Target, the small ribosomal subunit protein uS8 from Buchnera aphidicola subsp. Cinara cedri: MSMQDPIADMITCIRNGQFSNKIFVIVPFSRLKENIVKVLKFEGYIINYKIKKNNNKVLKIFLKYFNGKSVIENIKRISRPSLRRYCNKRNLPIVMNNLGIAIISTSRGVMTDRIAREKGLGGEIICYVD

Starting nanobody, numbered sequentially along the chain: EVQLAESGGGLVEPGGSLRLSCAASGRTSSIFLMGWGRQAPGKQRELVATISRGGITAYVDSVKGRFTISRDNAKNTVYLQMNSLKPEDTAVYYCNADDDSPSEDDDESWGQGTQVTVSS

Folding the sequences together gives this model.
């Protein structure tokens, strides 16, 4: 049983890619992964992403650096299959005094803690990014 | 829809320098990233340097500090300044453009390549 947490695997791939100063990383595609990287792109943590359909559908993620340092300083998986982590609209997380973000899976889609707060939504806490 | 024209390759001694150019033409308005890849004999093509529309650069470790990518937006041209060249830099260098088209059907474009040979 490999890949029991594909989101954690993507996060590790991004982290390892940044340590190796890679221009991009490639992970197996899923709709949830795409929605997460859309948030990362919109918030300025990655340059862009692309979906490729060669043999298998993959997600190509272009990593972002500034002055030789990765723009993502920390990215941490919060909810895991073995222990899901949720919040409601009243206890949405605040990451690094709002200098970072939490990515939340809500009934209205994947979004940041700020957007979830504006919409009055809770959900599953996917990861923290700063 | 995007055509890429490379120039500037050649033979150079170790420690020498070359400057590659790539002019993009055609449907260039959707390009979000341009860059340079290289393919040494018997190896897979690898991207070595990229520059975004906004000027954000990235480099692989093997060329960081020696190669500099730059862009002239008015001419739709990207340059690769290669300094302190080593024999292991010998490869065909290809210009690359990646566009911001719909996610599942995007095409990237590669030029025809220019040979760079570093030998004494």
């Amino acid at each position: 049983m490999s890949m029991q947490d594909p989101i954690a695997d993507m996060i590790t791939c991004i982290r390892n890619g940044q340590f190796s100063n890679k221009i991009f990383v490639i992970v197996p595609f899923s709709r949830l992964k795409e929605n997460i990287v859309k948030v990362l792109k919109f918030e300025g943590y990655i340059i862009n992403y692309k979906i490729k359909k060669n043999n298998n559908k993959v997600l190509k993620i272009f990593l972002k650096y500034f002055n030789g340092k990765s723009v993502i300083e920390n990215i941490k998986r919060i909810s895991r299959p073995s222990l899901r982590r949720y919040c409601n609209k009243r206890n949405l997380p605040i990451v690094m005094n709002n200098l970072g973000i939490a990515i939340i899976s809500t009934s209205r889609g994947v979004m940041t803690d700020r957007i979830a707060r504006e919409k009055g939504l809770g959900g599953e806490i996917i990861c923290y990014v700063d | 829809e995007v055509q890429l024209a490379e120039s500037g390759g050649g033979l150079v001694e170790p420690g020498g320098s070359l400057r590659l150019s790539c002019a993009a033409s055609g449907r260039t308005s959707s390009i979000f990233l341009m860059g340079w890849g290289r393919q040494a004999p018997g190896k897979q093509r690898e991207l070595v340097a990229t520059i975004s529309r906004g000027g954000i650069t990235a480099y692989v470790d093997s060329v960081k500090g020696r190669f500099t990518i730059s862009r002239d937006n008015a001419k739709n041209t990207v340059y690769l300044q290669m300094n302190s060249l080593k024999p292991e830099d010998t490869a065909v260098y290809y210009c690359n453009a990646d566009d911001d088209s719909p996610s599942e059907d995007d095409d990237e474009s590669w030029g025809q390549g220019t040979q760079v040979t570093v030998s004494s």

The site lay across the target's strands and neighboring loops, where lysines such as K50, K52 and K60 mixed with nonpolar I23, F24, I47 and F62. All structures here were modelled, so every binding effect is a prediction and not a measurement.

## Round 1: F32Y and E104V

For binding, F32Y with E104V was predicted to be detrimental. F32 in CDR1 had rested against target I47, N48 and F62, while E104 in CDR3 had formed salt bridges with target K53 and K57. Valine cannot pair with lysine, but with no reliable pose, neither replacement could be singled out.

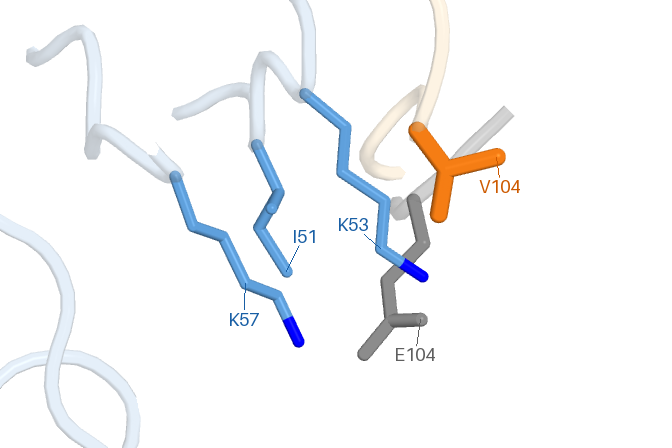
E104V beside target I51, K53 and K57, with the old side chain gray, the new one orange and target residues blue. Here and below, any dashes link polar atoms that lie close in one sampled model; the discussion ignores those that don't recur across predictions.

## Round 2: Y59F and S103T

The computed call for Y59F with S103T: binding was down. Y59 in CDR2 had only grazed target N21, as S103 in CDR3 had target I51. Such faint contacts did not explain the loss, and the variant's placement was uncertain.

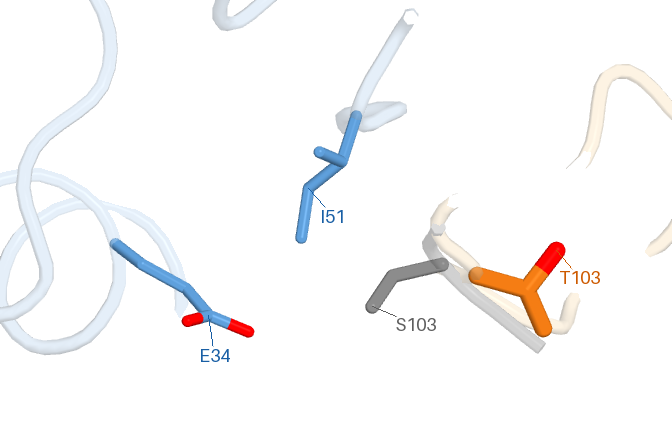
S103T with target E34 and I51.

## Round 3: T57I

What T57I did, basically, was leave predicted binding about as it was. This CDR2 threonine had no lasting target contact to lose, and the isoleucine variant could not be placed reliably. The starting design remained the incumbent.

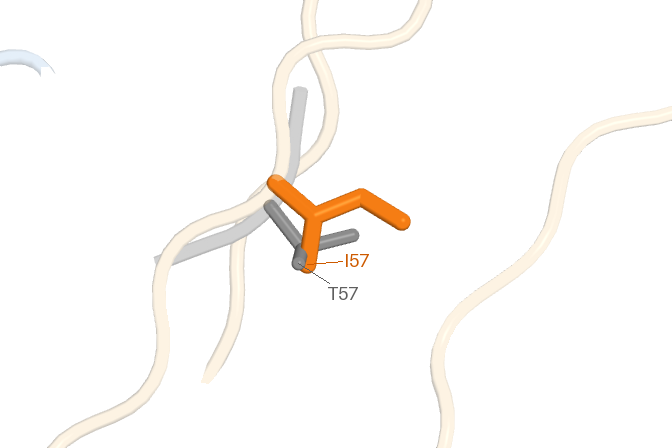
T57I, with no target residue near enough to draw.

## Round 4: D99G

Engineered into the incumbent's CDR3, D99G tightened predicted binding greatly and was carried forward. Glycine gave up the aspartate's salt bridge to target K50 but kept the backbone hydrogen bond. Binder S52 and I56 now met target I47, and binder D98 settled against K50, although E104 stopped packing against target K53. Glycine's flexibility or small size may have let the loops seat better.

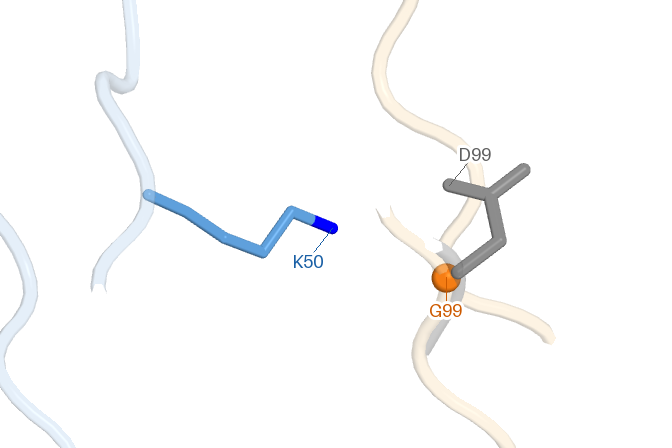
D99G beside target K50.

## Round 5: L33R and Y59R

L33R with Y59R was predicted to be highly detrimental. L33 in CDR1 had leaned on target F62, while Y59 lay at the margin. No dependable pose emerged, though a lysine-rich surface would plausibly disfavor added arginines.

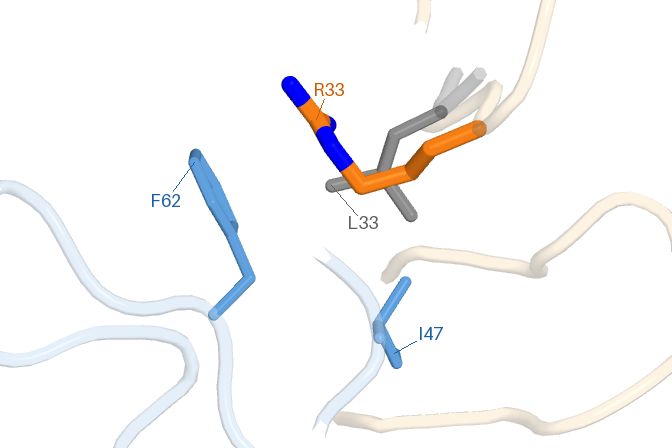
L33R with target I47 and F62.

## Round 6: G99S and D106E

For G99S with D106E, the prediction was that binding was far down. Serine kept the backbone hydrogen bond to target K50, but the longer acid at CDR3 position 106 lost the salt bridge to target K52. Binder D107 gained contact with K50, and V60 left target I23. Keeping the charge had not kept the pairing, though either replacement could have caused the drop.

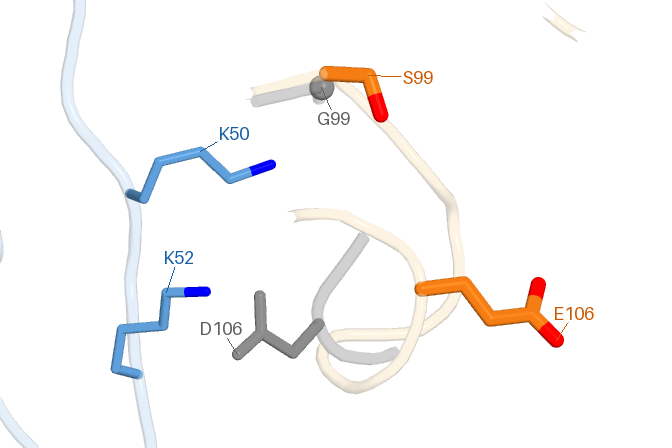
G99S and D106E with target K50 and K52.

## Round 7: F32T and G99P

F32T with G99P sharply reduced predicted binding, leaving no trustworthy pose. Threonine offered much less surface than the ring that had covered target I47, N48, K50 and F62. Proline restricts the backbone and lacks an amide hydrogen, a likely problem where G99 had bonded to K50.

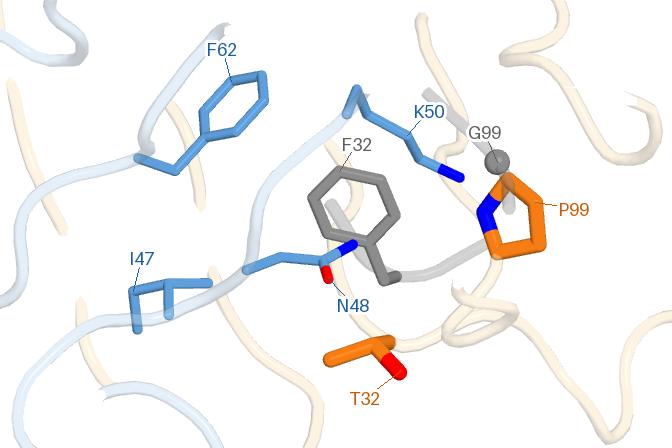
F32T and G99P with target I47, N48, K50 and F62.

## Round 8: D98E and S101D

Introduced together into CDR3, D98E and S101D tightened predicted binding, making a new incumbent. D98 had paired with target K50; E98, a methylene longer, also reached target K60 and lay against F62. Position 101 had no persistent contact before or after, so reach at 98 seemed the likelier explanation.

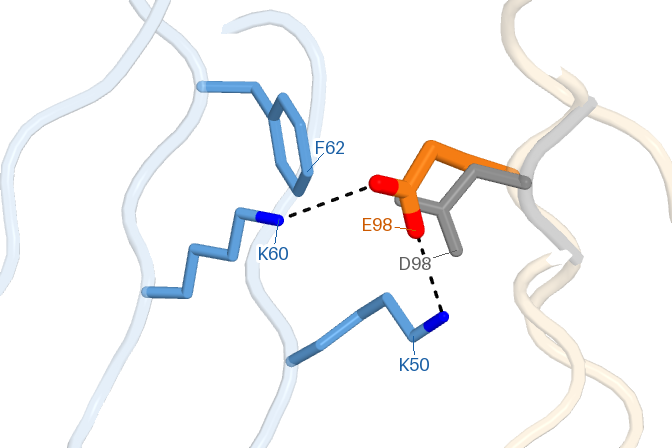
D98E with target K50, K60 and F62.

## Round 9: E98D and E108D

Shortening the CDR3 acids with E98D and E108D was predicted to be very detrimental. D98 kept target K50 but lost K60 and F62. E108 had formed salt bridges with target K52 and K60, which D108 merely brushed. Charge was unchanged, so length appeared to matter.

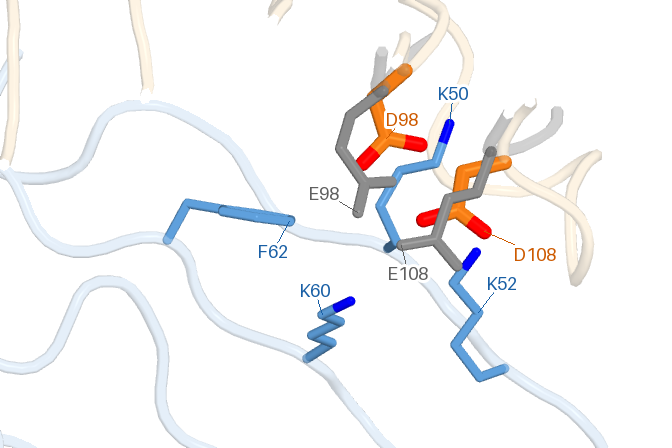
E98D and E108D with target K50, K52, K60 and F62.

## Round 10: F32L and Y59F

The call for F32L with Y59F: predicted binding was down. Leucine held on to target N48 but let go of I47, K50 and F62, while position 59 still just skimmed target N21. The lost ring at 32 was the more visible change, though it was not tested alone.

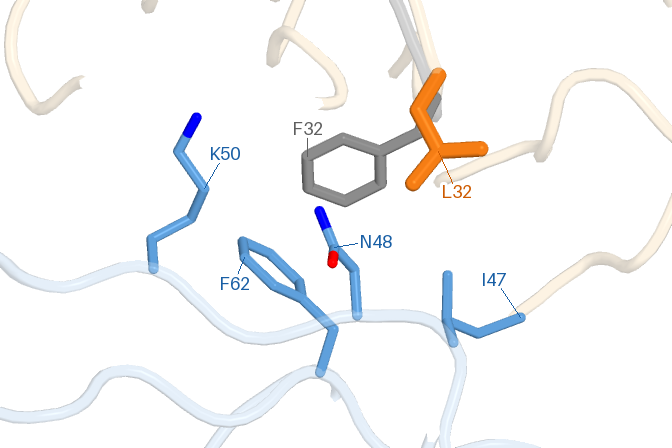
F32L with target I47, N48, K50 and F62.

## Round 11: E108K

What E108K did was cut predicted binding heavily. It put a positive charge where glutamate had paired with target K52 and K60. Repulsion was the natural inference, although the variant had no reliable pose to confirm it.

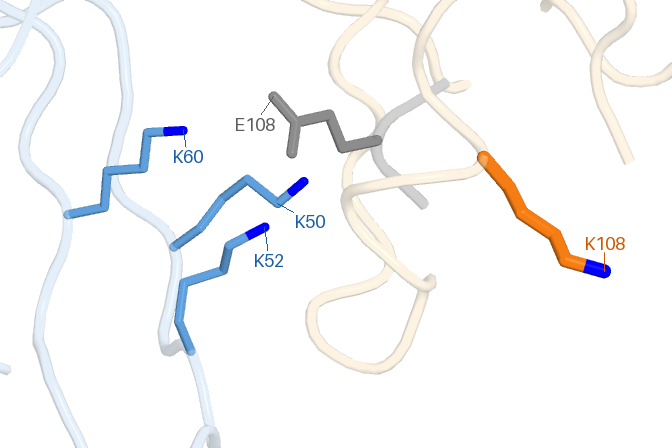
E108K laid onto the earlier design's pose, with target K50, K52 and K60.

## Round 12: A58P and E108Q

Built into the incumbent, A58P and E108Q loosened predicted binding greatly. Neutral Q108 lost the salt bridges, only grazing target F24 and K60. In CDR2, P58 added target N21 and G68 to alanine's contact with Y65, and binder T57 also met Y65. But the nanobody shifted, and its framework lost L47's contact with target F24 and D61's hydrogen bond to N21. Local gains evidently did not compensate.

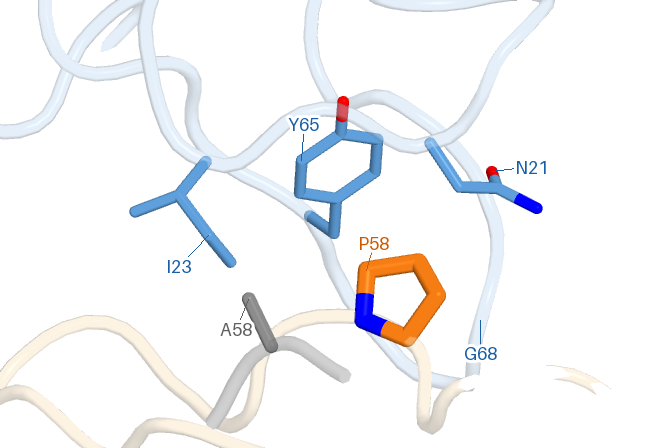
A58P with target N21, I23, Y65 and G68.

## Round 13: L33Y and G99A

L33Y with G99A was computed to be strongly detrimental. Both added bulk, where L33 had met target F62 and where G99 had bonded to target K50. Crowding was possible, but no credible pose was available to show it.

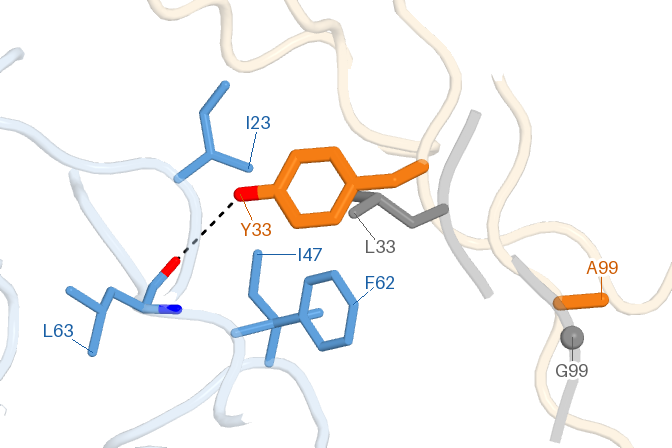
L33Y and G99A with target I23, I47, F62 and L63.

## Round 14: F32P and D106N

For F32P with D106N, modelled binding was down. Proline kept only a faint touch on target N48 from the ring's broad footprint, and uncharged N106 lost the pairing with target K52. Binder L33 picked up target I47, apparently too little to make up for this.

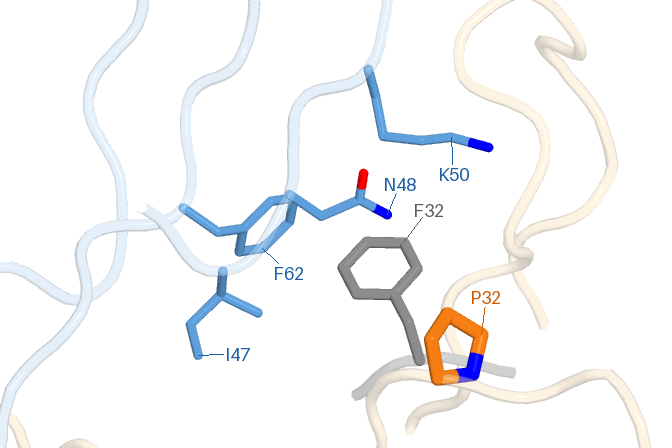
F32P with target I47, N48, K50 and F62.

## Round 15: E98D

By itself, E98D reduced predicted binding. Aspartate again paired with target K50 while falling short of K60 and F62. Since D101 stayed in place, this isolated the value of glutamate at 98, supporting the reading of round 8.

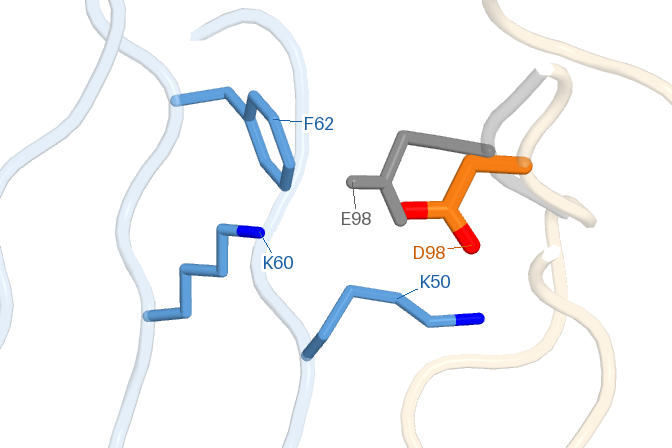
E98D with target K50, K60 and F62.

## Round 16: Y59F and E108D

Made in the incumbent, Y59F and E108D loosened predicted binding. Position 59 remained marginal at target N21, while D108 traded the salt bridges to target K52 and K60 for glancing contact with K50 and K52. The shorter acid was the likelier cause, though not isolated.

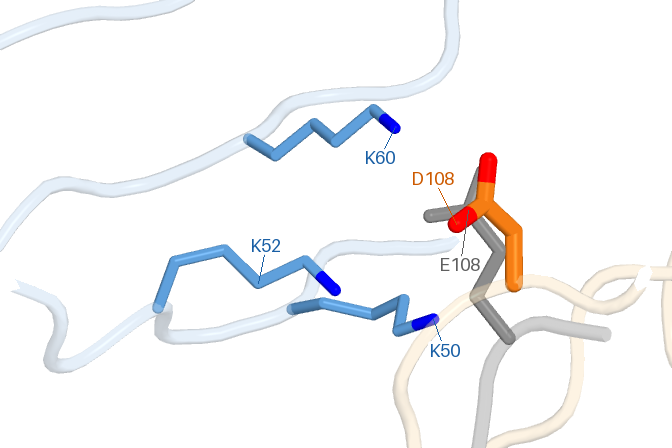
E108D with target K50, K52 and K60.

## Round 17: I56F and T57I

In CDR2, I56F with T57I was predicted to be beneficial, and both were kept. I56 had touched target I47 and K64; F56 lay against K64 and F66, a good setting for an aromatic ring. Position 57 only brushed target Y65 either way. Binder D100 gained a backbone hydrogen bond to target N48, while E108 lost its salt bridge to K52. T57I had been neutral in round 3, which pointed toward F56, though that was in a different background.

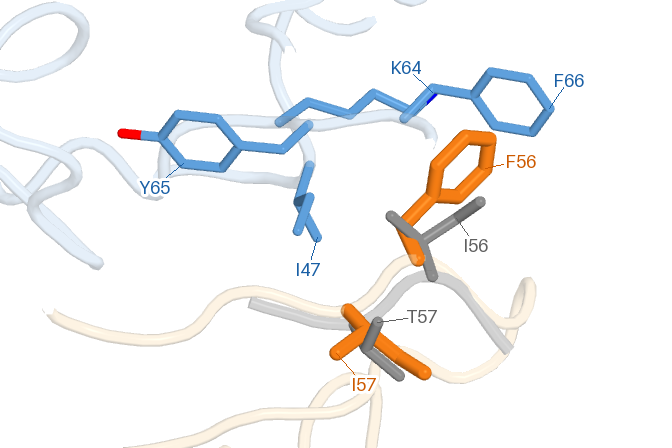
I56F and T57I with target I47, K64, Y65 and F66.

## What the target wanted

The best design carried I56F, T57I, D98E, D99G and S101D, and its predicted binding was far better than the start's: EVQLAESGGGLVEPGGSLRLSCAASGRTSSIFLMGWGRQAPGKQRELVATISRGGFIAYVDSVKGRFTISRDNAKNTVYLQMNSLKPEDTAVYYCNAEGDDPSEDDDESWGQGTQVTVSS

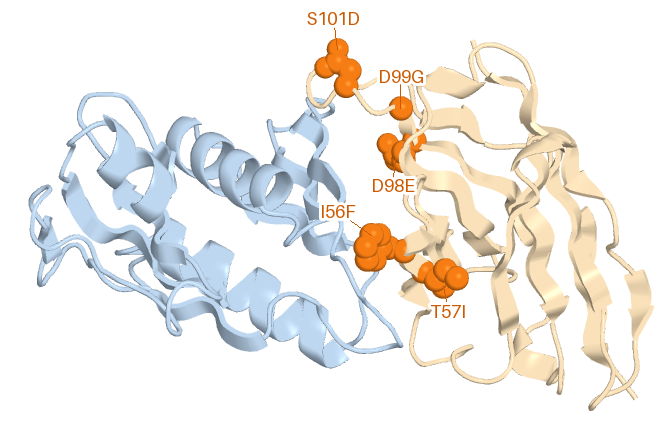
The final complex, target pale blue and binder pale orange, with side chains that differ from the start as orange spheres.

In this confidently modelled complex, CDR3 had rearranged its contacts. Binder E98 now paired with target K52 and D107 with K50, while E108 was no longer among the clear contacts. Individual pairings therefore deserved less trust than the overall match of acids to lysines.

The predictions favored an acidic CDR3, with glutamate's reach at 98 and glycine at 99, whose backbone bonded to target K50. They also favored nonpolar cover: binder F32 over target I47 and F62, L33 on F62, and probably an aromatic at 56 against target K64 and F66. Framework L47, V60 and D61 held the target's I23, F24 and N21 edge.

They disfavored shortening E98 or making position 108 positive. Variants that replaced F32, L33, G99 or D106, or shortened or neutralized E108, also fared worse, though always alongside another replacement.